# Antibody Fv variants against a Microviridae nonstructural protein

Target, a nonstructural protein from unclassified Microviridae (possibly a single domain): MKLMVFTVYDSAVGAHLQPFFSRSMGEAIRSFQDACNDPQTNFNKHSMDYTLFLLGTFDDAGGVFDTSPPERVSSALELIIKPDSPRTPAPWDADPKIKIGQR

Starting Fv, with VH and VL each numbered sequentially: VH: EVQLVESGGGLVQPGRSLRLSCTASGFTFSNNDLSWVRQAPGKGLEWVAEIFEHKKYSHTEYAESVKGRFTISRDDSKSIVYLQMNSLRTEDTALYYCTRIKFTFNEREFQPHSYFDVWGKGTTVTVSS VL: DIQMTQSPSSVSASVGDRVTITCRASQSISSYLNWYQQKPGKAPKLLIYAASNLQSGVPSRFSGSGSGTDFTLTISSLQPEDFASYFCQQSYSYPNTFGGGTKVEME

Modelled complex:
Amino acid sequence: MKLMVFTVYDSAVGAHLQPFFSRSMGEAIRSFQDACNDPQTNFNKHSMDYTLFLLGTFDDAGGVFDTSPPERVSSALELIIKPDSPRTPAPWDADPKIKIGQR
Amino acid sequence: EVQLVESGGGLVQPGRSLRLSCTASGFTFSNNDLSWVRQAPGKGLEWVAEIFEHKKYSHTEYAESVKGRFTISRDDSKSIVYLQMNSLRTEDTALYYCTRIKFTFNEREFQPHSYFDVWGKGTTVTVSS
Amino acid sequence: DIQMTQSPSSVSASVGDRVTITCRASQSISSYLNWYQQKPGKAPKLLIYAASNLQSGVPSRFSGSGSGTDFTLTISSLQPEDFASYFCQQSYSYPNTFGGGTKVEME
């Protein structure tokens, strides 16, 4: 099986965090998005500093990496879910106390 | 309330086609991904397909048993996921569940995790002569 | 494809019993294993994700353990509402695969 290899770059430190594997681009992006929207993480607290990169693949059958120049996938800031104008009417008006950056 | 409602099931003959729909509500559809899981009568669960779309990145995955015959798609404007089922076989007879895929990042292990956190009630597909 | 083998296929038990269900993967899946409960006529419900993490709202009598190829779900003291079928599922590689299920039924 080929696993995709990702890192998160921390521009405040000027270094990539330890790489991680994911079975798909979708899993990596959504897992990073989940972390970016958790107020207890550095990805949320310092969202201007973190960027997800794709480095290549790892074939677990042969133990072989196939790497390429880092591909920028998304910043943490781009993945923060903000309250938008409603597409459908929410029971809006009901709660102006919603936390900033969360529903 | 978070809700998934499947529709489009029915009785069809082998070789025919059917399209299932899954309507989502109670969450931001475009930031989430959905899957189909089926259960044959009196049998266990079988994952069928999943779909991911984010900007230029798109991804679909299929079980080998349905690859080339089934197509998963999504319409974010309507909050619907579809399963187009072509060349149906008797072994495709099942209750088809729509599921939401939850993705979390385990900071302790620095690894992605996924599971099916929301399930619909399912829609029944019966393929018989 | 990664095969998931559950045992036993069924167990008869009484309220208050300790019930242990096992799940074996055909290759290492690290801790990428989830457990679901399914009551008759109902959709499955997530109990445990990533081998040992209890989903919110699930009673503490449920616990999961294991890594690699061998996993267990334990119900420390069976309650009347726990008579159901239980399924493991791996999320390590595509395709996602489920175990065959274990039916826990009243003696």
């Amino acid at each position: 099986m080929k696993l995709m290899v990702f890192t998160v770059y921390d521009s405040a430190v000027g270094a990539h965090l330890q790489p991680f594997f994911s079975r798909s681009m979708g899993e990596a992006i959504r897992s990073f998005q989940d972390a970016c929207n958790d107020p207890q993480t550095n990805f949320n607290k310092h969202s201007m500093d973190y960027t997800l990169f794709l480095l290549g693949t790892f074939d677990d059958a042969g133990g072989v990496f196939d790497t390429s120049p880092p591909e920028r996938v998304s910043s943490a800031l781009e993945l923060i879910i903000k309250p938008d104008s409603p597409r459908t009417p929410a029971p809006w008006d009901a709660d102006p106390k919603i936390k900033i950056g969360q529903r | 309330e978070v809700q998934l409602v499947e529709s489009g099931g029915g009785l069809v003959q082998p070789g025919r086609s059917l399209r299932l729909s899954c309507t989502a509500s109670g969450f931001t559809f475009s930031n989430n991904d959905l899957s189909w899981v089926r259960q044959a009568p009196g049998k266990g669960l079988e994952w069928v397909a999943e779909i991911f779309e984010h900007k230029k990145y798109s991804h679909t995955e299929y079980a080998e048993s349905v690859k080339g015959r089934f197509t998963i798609s999504r319409d974010d404007s309507k909050s619907i996921v579809y399963l187009q089922m072509n060349s149906l076989r008797t072994e495709d007879t099942a209750l088809y569940y729509c599921t939401r895929i939850k993705f979390t990042f385990n900071e302790r292990e620095f690894q992605p995790h996924s599971y099916f956190d929301v399930w619909g009630k399912g829609t029944t597909v019966t393929v018989s002569s | 494809d990664i095969q998931m083998t559950q045992s036993p296929s069924s167990v008869s038990a009484s309220v208050g019993d300790r019930v242990t269900i096992t799940c074996r993967a055909s290759q290492s899946i690290s801790s990428y294993l989830n457990w679901y409960q399914q009551k008759p006529g109902k959709a499955p419900k997530l109990l445990i994700y990533a081998a040992s993490n209890l989903q919110s709202g699930v009673p503490s009598r449920f616990s999961g353990s294991g890594s690699g190829t061998d996993f267990t779900l334990t119900i420390s003291s069976l309650q009347p509402e726990d008579f159901a079928s239980y399924f493991c599922q791996q999320s390590y590689s595509y395709p996602n695969t489920f175990g065959g299920g274990t039916k826990v039924e009243m003696e």

Every structure and every effect on binding described here was predicted computationally, and none was measured.

## Round 1: VL Y94N

VL Y94, in CDR-L3, rested against target R23. Computed against the starting design, the first baseline, Y94N was negative for binding.

The asparagine still touched target R23 and added a hydrogen bond to it, but the Fv shifted, separating VH F52 from target I29 and VH Y57 from target E71. The broad ring may have steadied the docking in a way that a small amide could not.

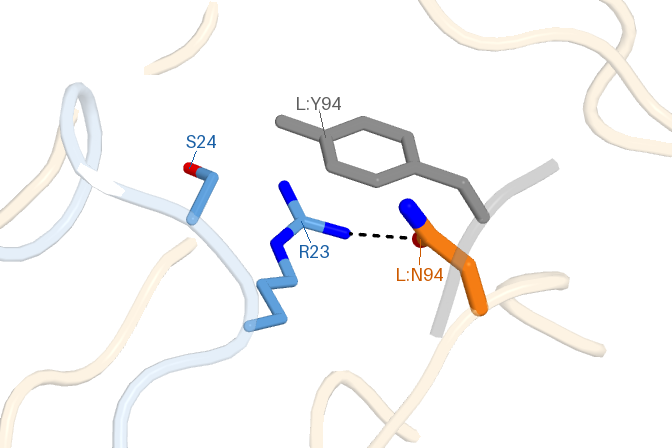
VL Y94N beside target R23 and S24, with the old side chain in gray, the new one in orange and target residues in blue. In every panel, a dashed line is a polar contact in that particular model; the discussion ignores those that don't recur across predictions.

## Round 2: VH F110N

VH F110, in CDR-H3, lay against target Q18 and F20. The predicted verdict on F110N was an equivalent binder, and the baseline stood.

The asparagine contacted target F21 instead, with a hydrogen bond between their backbones, while VH K102 lost its salt bridge to target D34. Gains and losses may have balanced, leaving the ring dispensable.

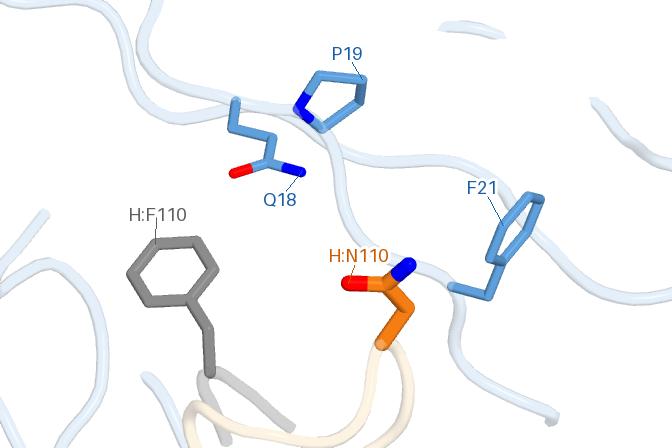
VH F110N near target Q18, P19 and F21, with the old binder laid onto the new pose.

## Round 3: VH D33W and VH P112H

VH D33, in CDR-H1, formed a salt bridge with target R30. VH P112, in CDR-H3, nestled among target F20, S22, E27 and S31. With both substituted, the design was modelled as probably a worse binder and was dropped.

The tryptophan covered target G26, E27 and R30 but offered no countercharge. The histidine kept the proline's neighbours and hydrogen-bonded to target S31 and the F21 backbone, and the pose moved. Losing the salt bridge or the proline's rigidity could each have been responsible.

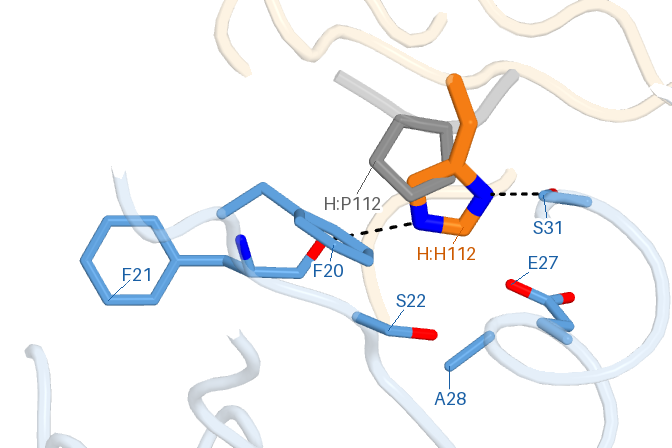
VH P112H among target F20, F21, S22, E27 and S31.

## Round 4: VH H54Q

VH H54, in CDR-H2, leaned on target I29. Against the baseline, the computed outcome of H54Q was negative for binding.

The glutamine turned to target R30 and hydrogen-bonded to the backbone of target G26. The Fv repositioned, and VH F52 lost target I29 and R30. The flat histidine ring probably helped seat CDR-H2 on the hydrophobic part of this helix.

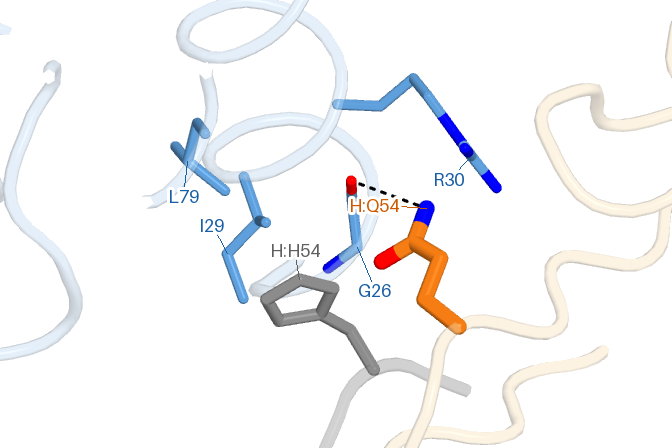
VH H54Q with target G26, I29, R30 and L79.

## Round 5: VH F52R and VH P112Q

VH F52, in CDR-H2, lay across target G26, I29 and R30, while VH P112 met target F20, S22, E27 and S31. The predicted verdict on the pair was a severely impaired binder.

The complex could not be placed reliably, so no new contacts could be read. An arginine facing target R30 might have been repelled, and a glutamine might have loosened CDR-H3, but neither substitution was tested alone.

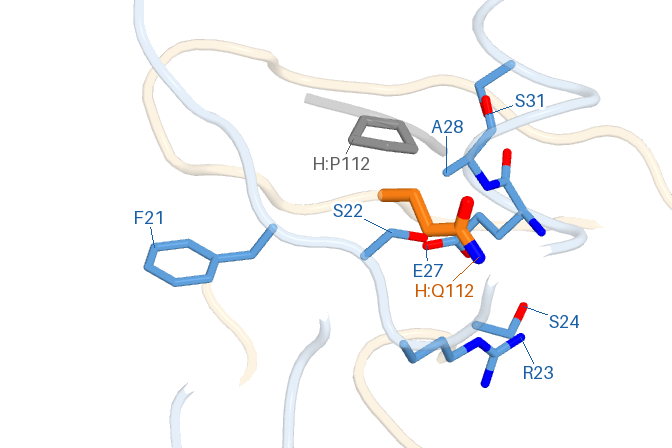
VH P112Q near target F21, S22, E27 and S31, with the variant laid onto the earlier design's pose.

## Round 6: VH D33N

This substitution replaced the VH aspartate paired with target R30 by a neutral residue of nearly the same shape. The prediction marked D33N as probably a worse binder.

The asparagine stayed against target R30, with a hydrogen bond in place of the salt bridge. Since the size hardly changed, the negative charge itself appeared to matter.

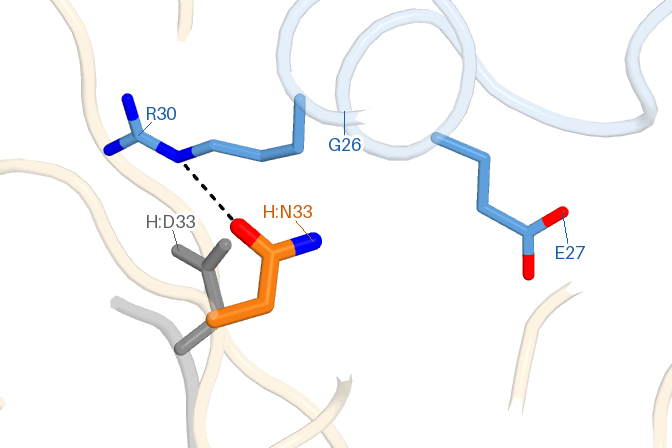
VH D33N facing target G26, E27 and R30.

## Round 7: VH F103Y

VH F103, in CDR-H3, sat on target E27 and R30. Computed against the baseline, F103Y was positive for binding and was carried forward.

The tyrosine kept both contacts and also reached target S31. A ring with a polar tip plausibly suited this polar stretch of helix, although no new hydrogen bond appeared.

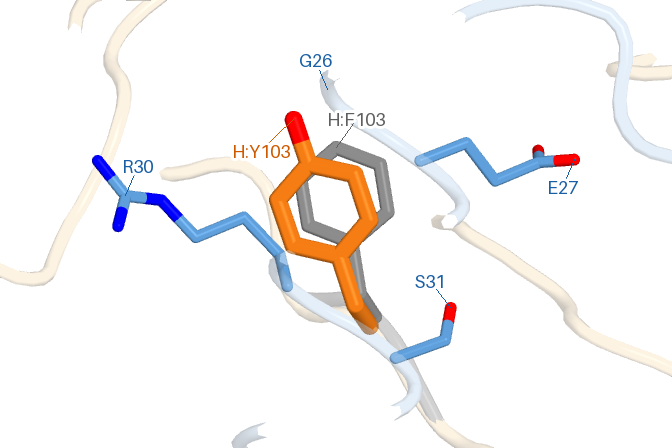
VH F103Y alongside target E27, R30 and S31.

## Round 8: VH Y57V

VH Y57, in CDR-H2, touched target M25, I29 and V73 and hydrogen-bonded to target E71. Relative to the F103Y baseline, the predicted verdict on Y57V was an impaired binder.

The valine retained target M25 and I29 but fell short of E71 and V73. Tyrosine seemed to supply both the length to span from helix to strand and a hydroxyl for the acid at the far end.

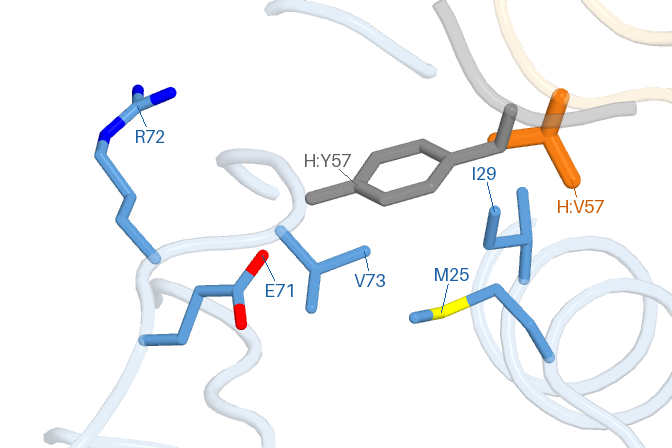
VH Y57V with target M25, I29, E71 and V73.

## Round 9: VH F110M

In the current baseline, VH F110 contacted target L17 and Q18. F110M was modelled as probably a neutral change, and the baseline was left as it was.

The methionine settled against target L17 and F20, and VH P112 picked up target S31. A flexible hydrophobic chain apparently served about as well as the ring.

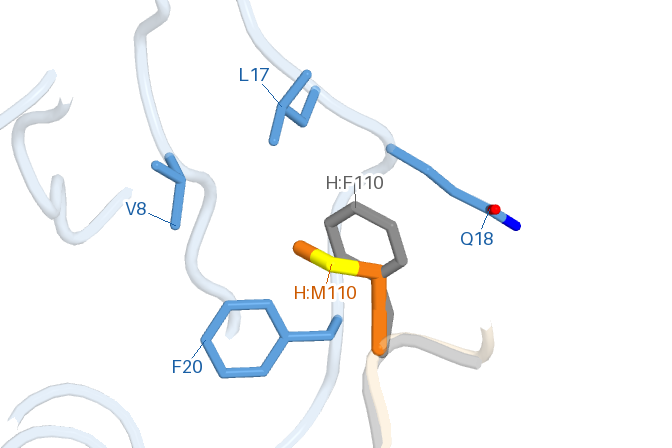
VH F110M near target L17, Q18 and F20.

## Round 10: VH S30T and VL Y94R

VH S30, in CDR-H1, only grazed target R30, whereas VL Y94 lay against target R23 and S24. Together, the substitutions had a computed outcome that was negative for binding.

The threonine remained marginal, and the arginine found no lasting partner. VL S91 lost its backbone hydrogen bond to target R23, and VL S93 left target M1. A positive charge beside target R23 may have unsettled CDR-L3. That agreed with round 1 in favoring tyrosine, though a contribution from S30T could not be excluded.

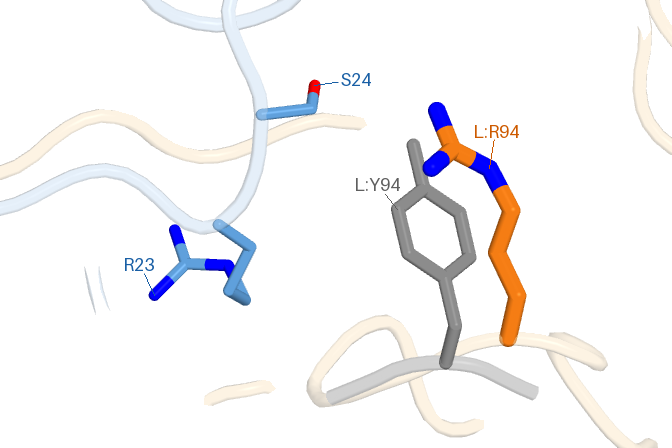
VL Y94R with target R23 and S24.

## Round 11: VH D33Y

Here a tyrosine replaced VH D33, the salt-bridge partner of target R30. The predicted verdict was a greatly impaired binder.

The ring lay on target E27 and R30. Along with the salt bridge went the hydrogen bonds from the VH E53 backbone to target R30 and from VH Y57 to target E71, and VH E50 came close to the like-charged target E27. Lost charge probably hurt, as in round 6. Bulk alone did not explain the larger penalty, since the tryptophan variant in round 3 had suffered less.

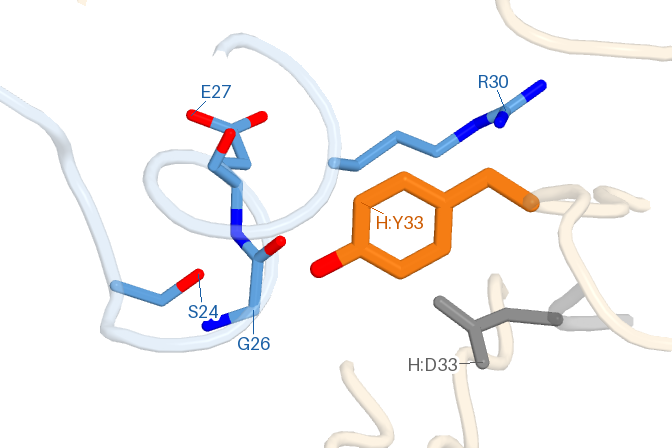
VH D33Y beside target G26, E27 and R30.

## Round 12: VH E107L

VH E107, in CDR-H3, touched target T41 and F43 and hydrogen-bonded to the backbone of target N42. E107L was predicted to be probably a better binder, and it joined F103Y in the baseline.

The leucine gave up the hydrogen bond but stayed against target T41 and F43. A nonpolar side chain likely suited that phenyl ring better than a carboxylate, which is costly to withdraw from water.

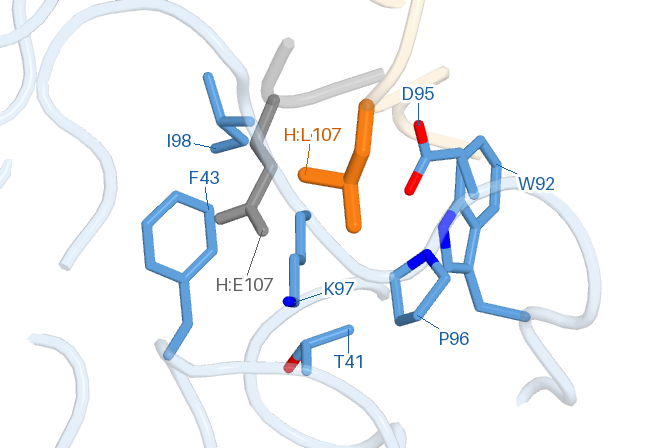
VH E107L near target T41, F43, W92 and I98.

## Round 13: VH F110R

VH F110 now lay among target L17, Q18, F20 and F43. Computed against the new baseline, F110R was negative for binding.

The arginine hydrogen-bonded to target Q18 and paired backbones with target F21, but left the ring's hydrophobic partners. VH L107 also came away from target T41 and F43. Asparagine and methionine had been tolerated on earlier baselines, so the added charge or the displaced leucine seemed a likelier cause than the missing ring.

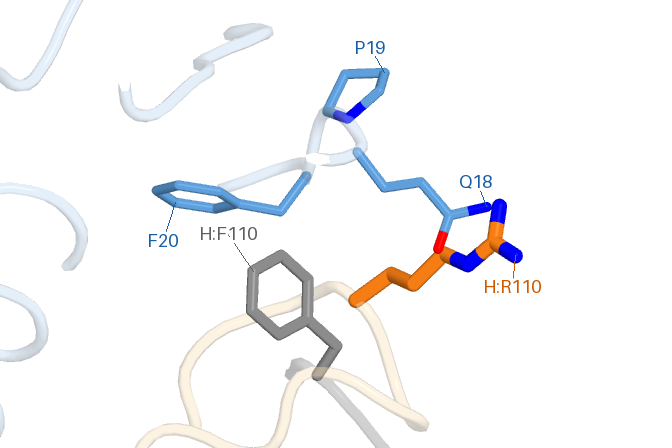
VH F110R near target Q18, P19 and F20, with the old binder laid onto the new pose.

## Round 14: VH T28V and VH F105T

VH T28, in CDR-H1, had no consistent contact with the target, while VH F105, in CDR-H3, pressed on target F20 and S31. The predicted verdict on this pair was a severely impaired binder.

The valine merely brushed target I81, the new threonine held nothing steadily, and the Fv shifted. Removing the ring from target F20 was the more plausible cause, but the two effects were not separated.

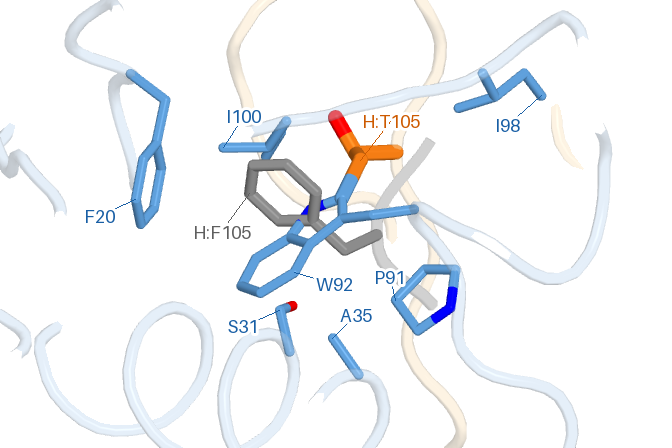
VH F105T with target F20, S31 and A35.

## Round 15: VH T104Y and VH F110M

VH T104, in CDR-H3, skimmed target S31 and D34, and VH F110 contacted target L17, Q18, F20 and F43. The double variant was modelled as probably a better binder, and both substitutions were kept.

The tyrosine touched the target as lightly as the threonine had, and the methionine kept only target F20. Elsewhere, VH F105 reached target A35, and hydrogen bonds formed from VH H54 to target R30 and from VH S114 to target R23. VH R74 no longer sat near the like-charged target R30, although VH Y103 lost target S31.

Contacts at the substituted positions did not explain the gain. The neutral result in round 9 hinted at an indirect role for T104Y, but it came from a different baseline, so the credit stayed with the pair.

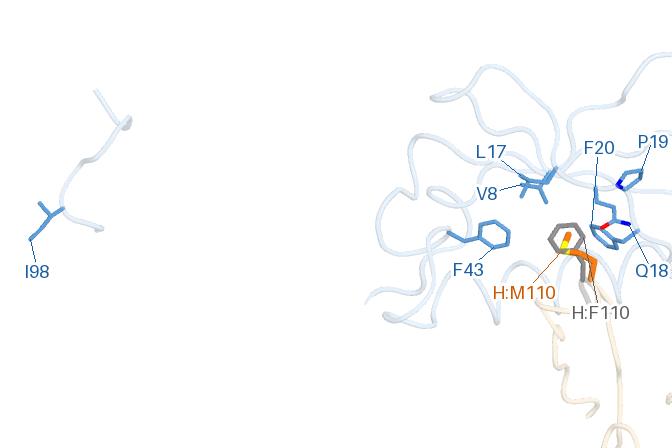
VH F110M among target L17, Q18, F20 and F43.

## The best design

The round 15 variant, carrying VH F103Y, T104Y, E107L and F110M, ranked highest. It was predicted to bind far better than the starting Fv, with a confidently modelled interface.

Final sequence: VH: EVQLVESGGGLVQPGRSLRLSCTASGFTFSNNDLSWVRQAPGKGLEWVAEIFEHKKYSHTEYAESVKGRFTISRDDSKSIVYLQMNSLRTEDTALYYCTRIKYYFNLREMQPHSYFDVWGKGTTVTVSS VL: DIQMTQSPSSVSASVGDRVTITCRASQSISSYLNWYQQKPGKAPKLLIYAASNLQSGVPSRFSGSGSGTDFTLTISSLQPEDFASYFCQQSYSYPNTFGGGTKVEME

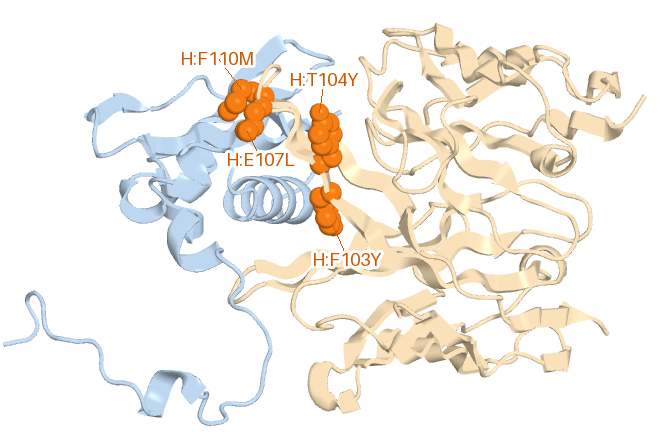
The whole final complex, with the target in pale blue, the binder in pale orange and the side chains that differ from the start as orange spheres.

## What this target wants from a binder

The predictions favored an acid and several rings along the target helix around R30. VH 33 needed aspartate's charge, and VH F52, H54 and Y103 lined the helix, with tyrosine preferred to phenylalanine at VH 103. VH Y57 linked target M25 and I29 to the neighbouring strand at E71 and V73.

Around target F20 and F43, the predictions favored a hydrophobic CDR-H3 surface, with leucine preferred to glutamate at VH 107. VH F105 and P112 looked worth preserving, though each was changed only alongside another residue. VH 110 was more forgiving, accepting phenylalanine, methionine or asparagine. At target R23, the favored arrangement kept the VL Y94 ring beside hydrogen bonds from VL N96 and the VL S91 and S93 backbones.

The changes to avoid, by these predictions, were neutralizing VH 33, shortening VH 57, trading the rings at VH 54 or VL 94 for amides, and placing arginine at VH 110 or, less certainly, at VH 52 or VL 94. A new hydrogen bond seldom made up for a lost salt bridge or a well-seated ring.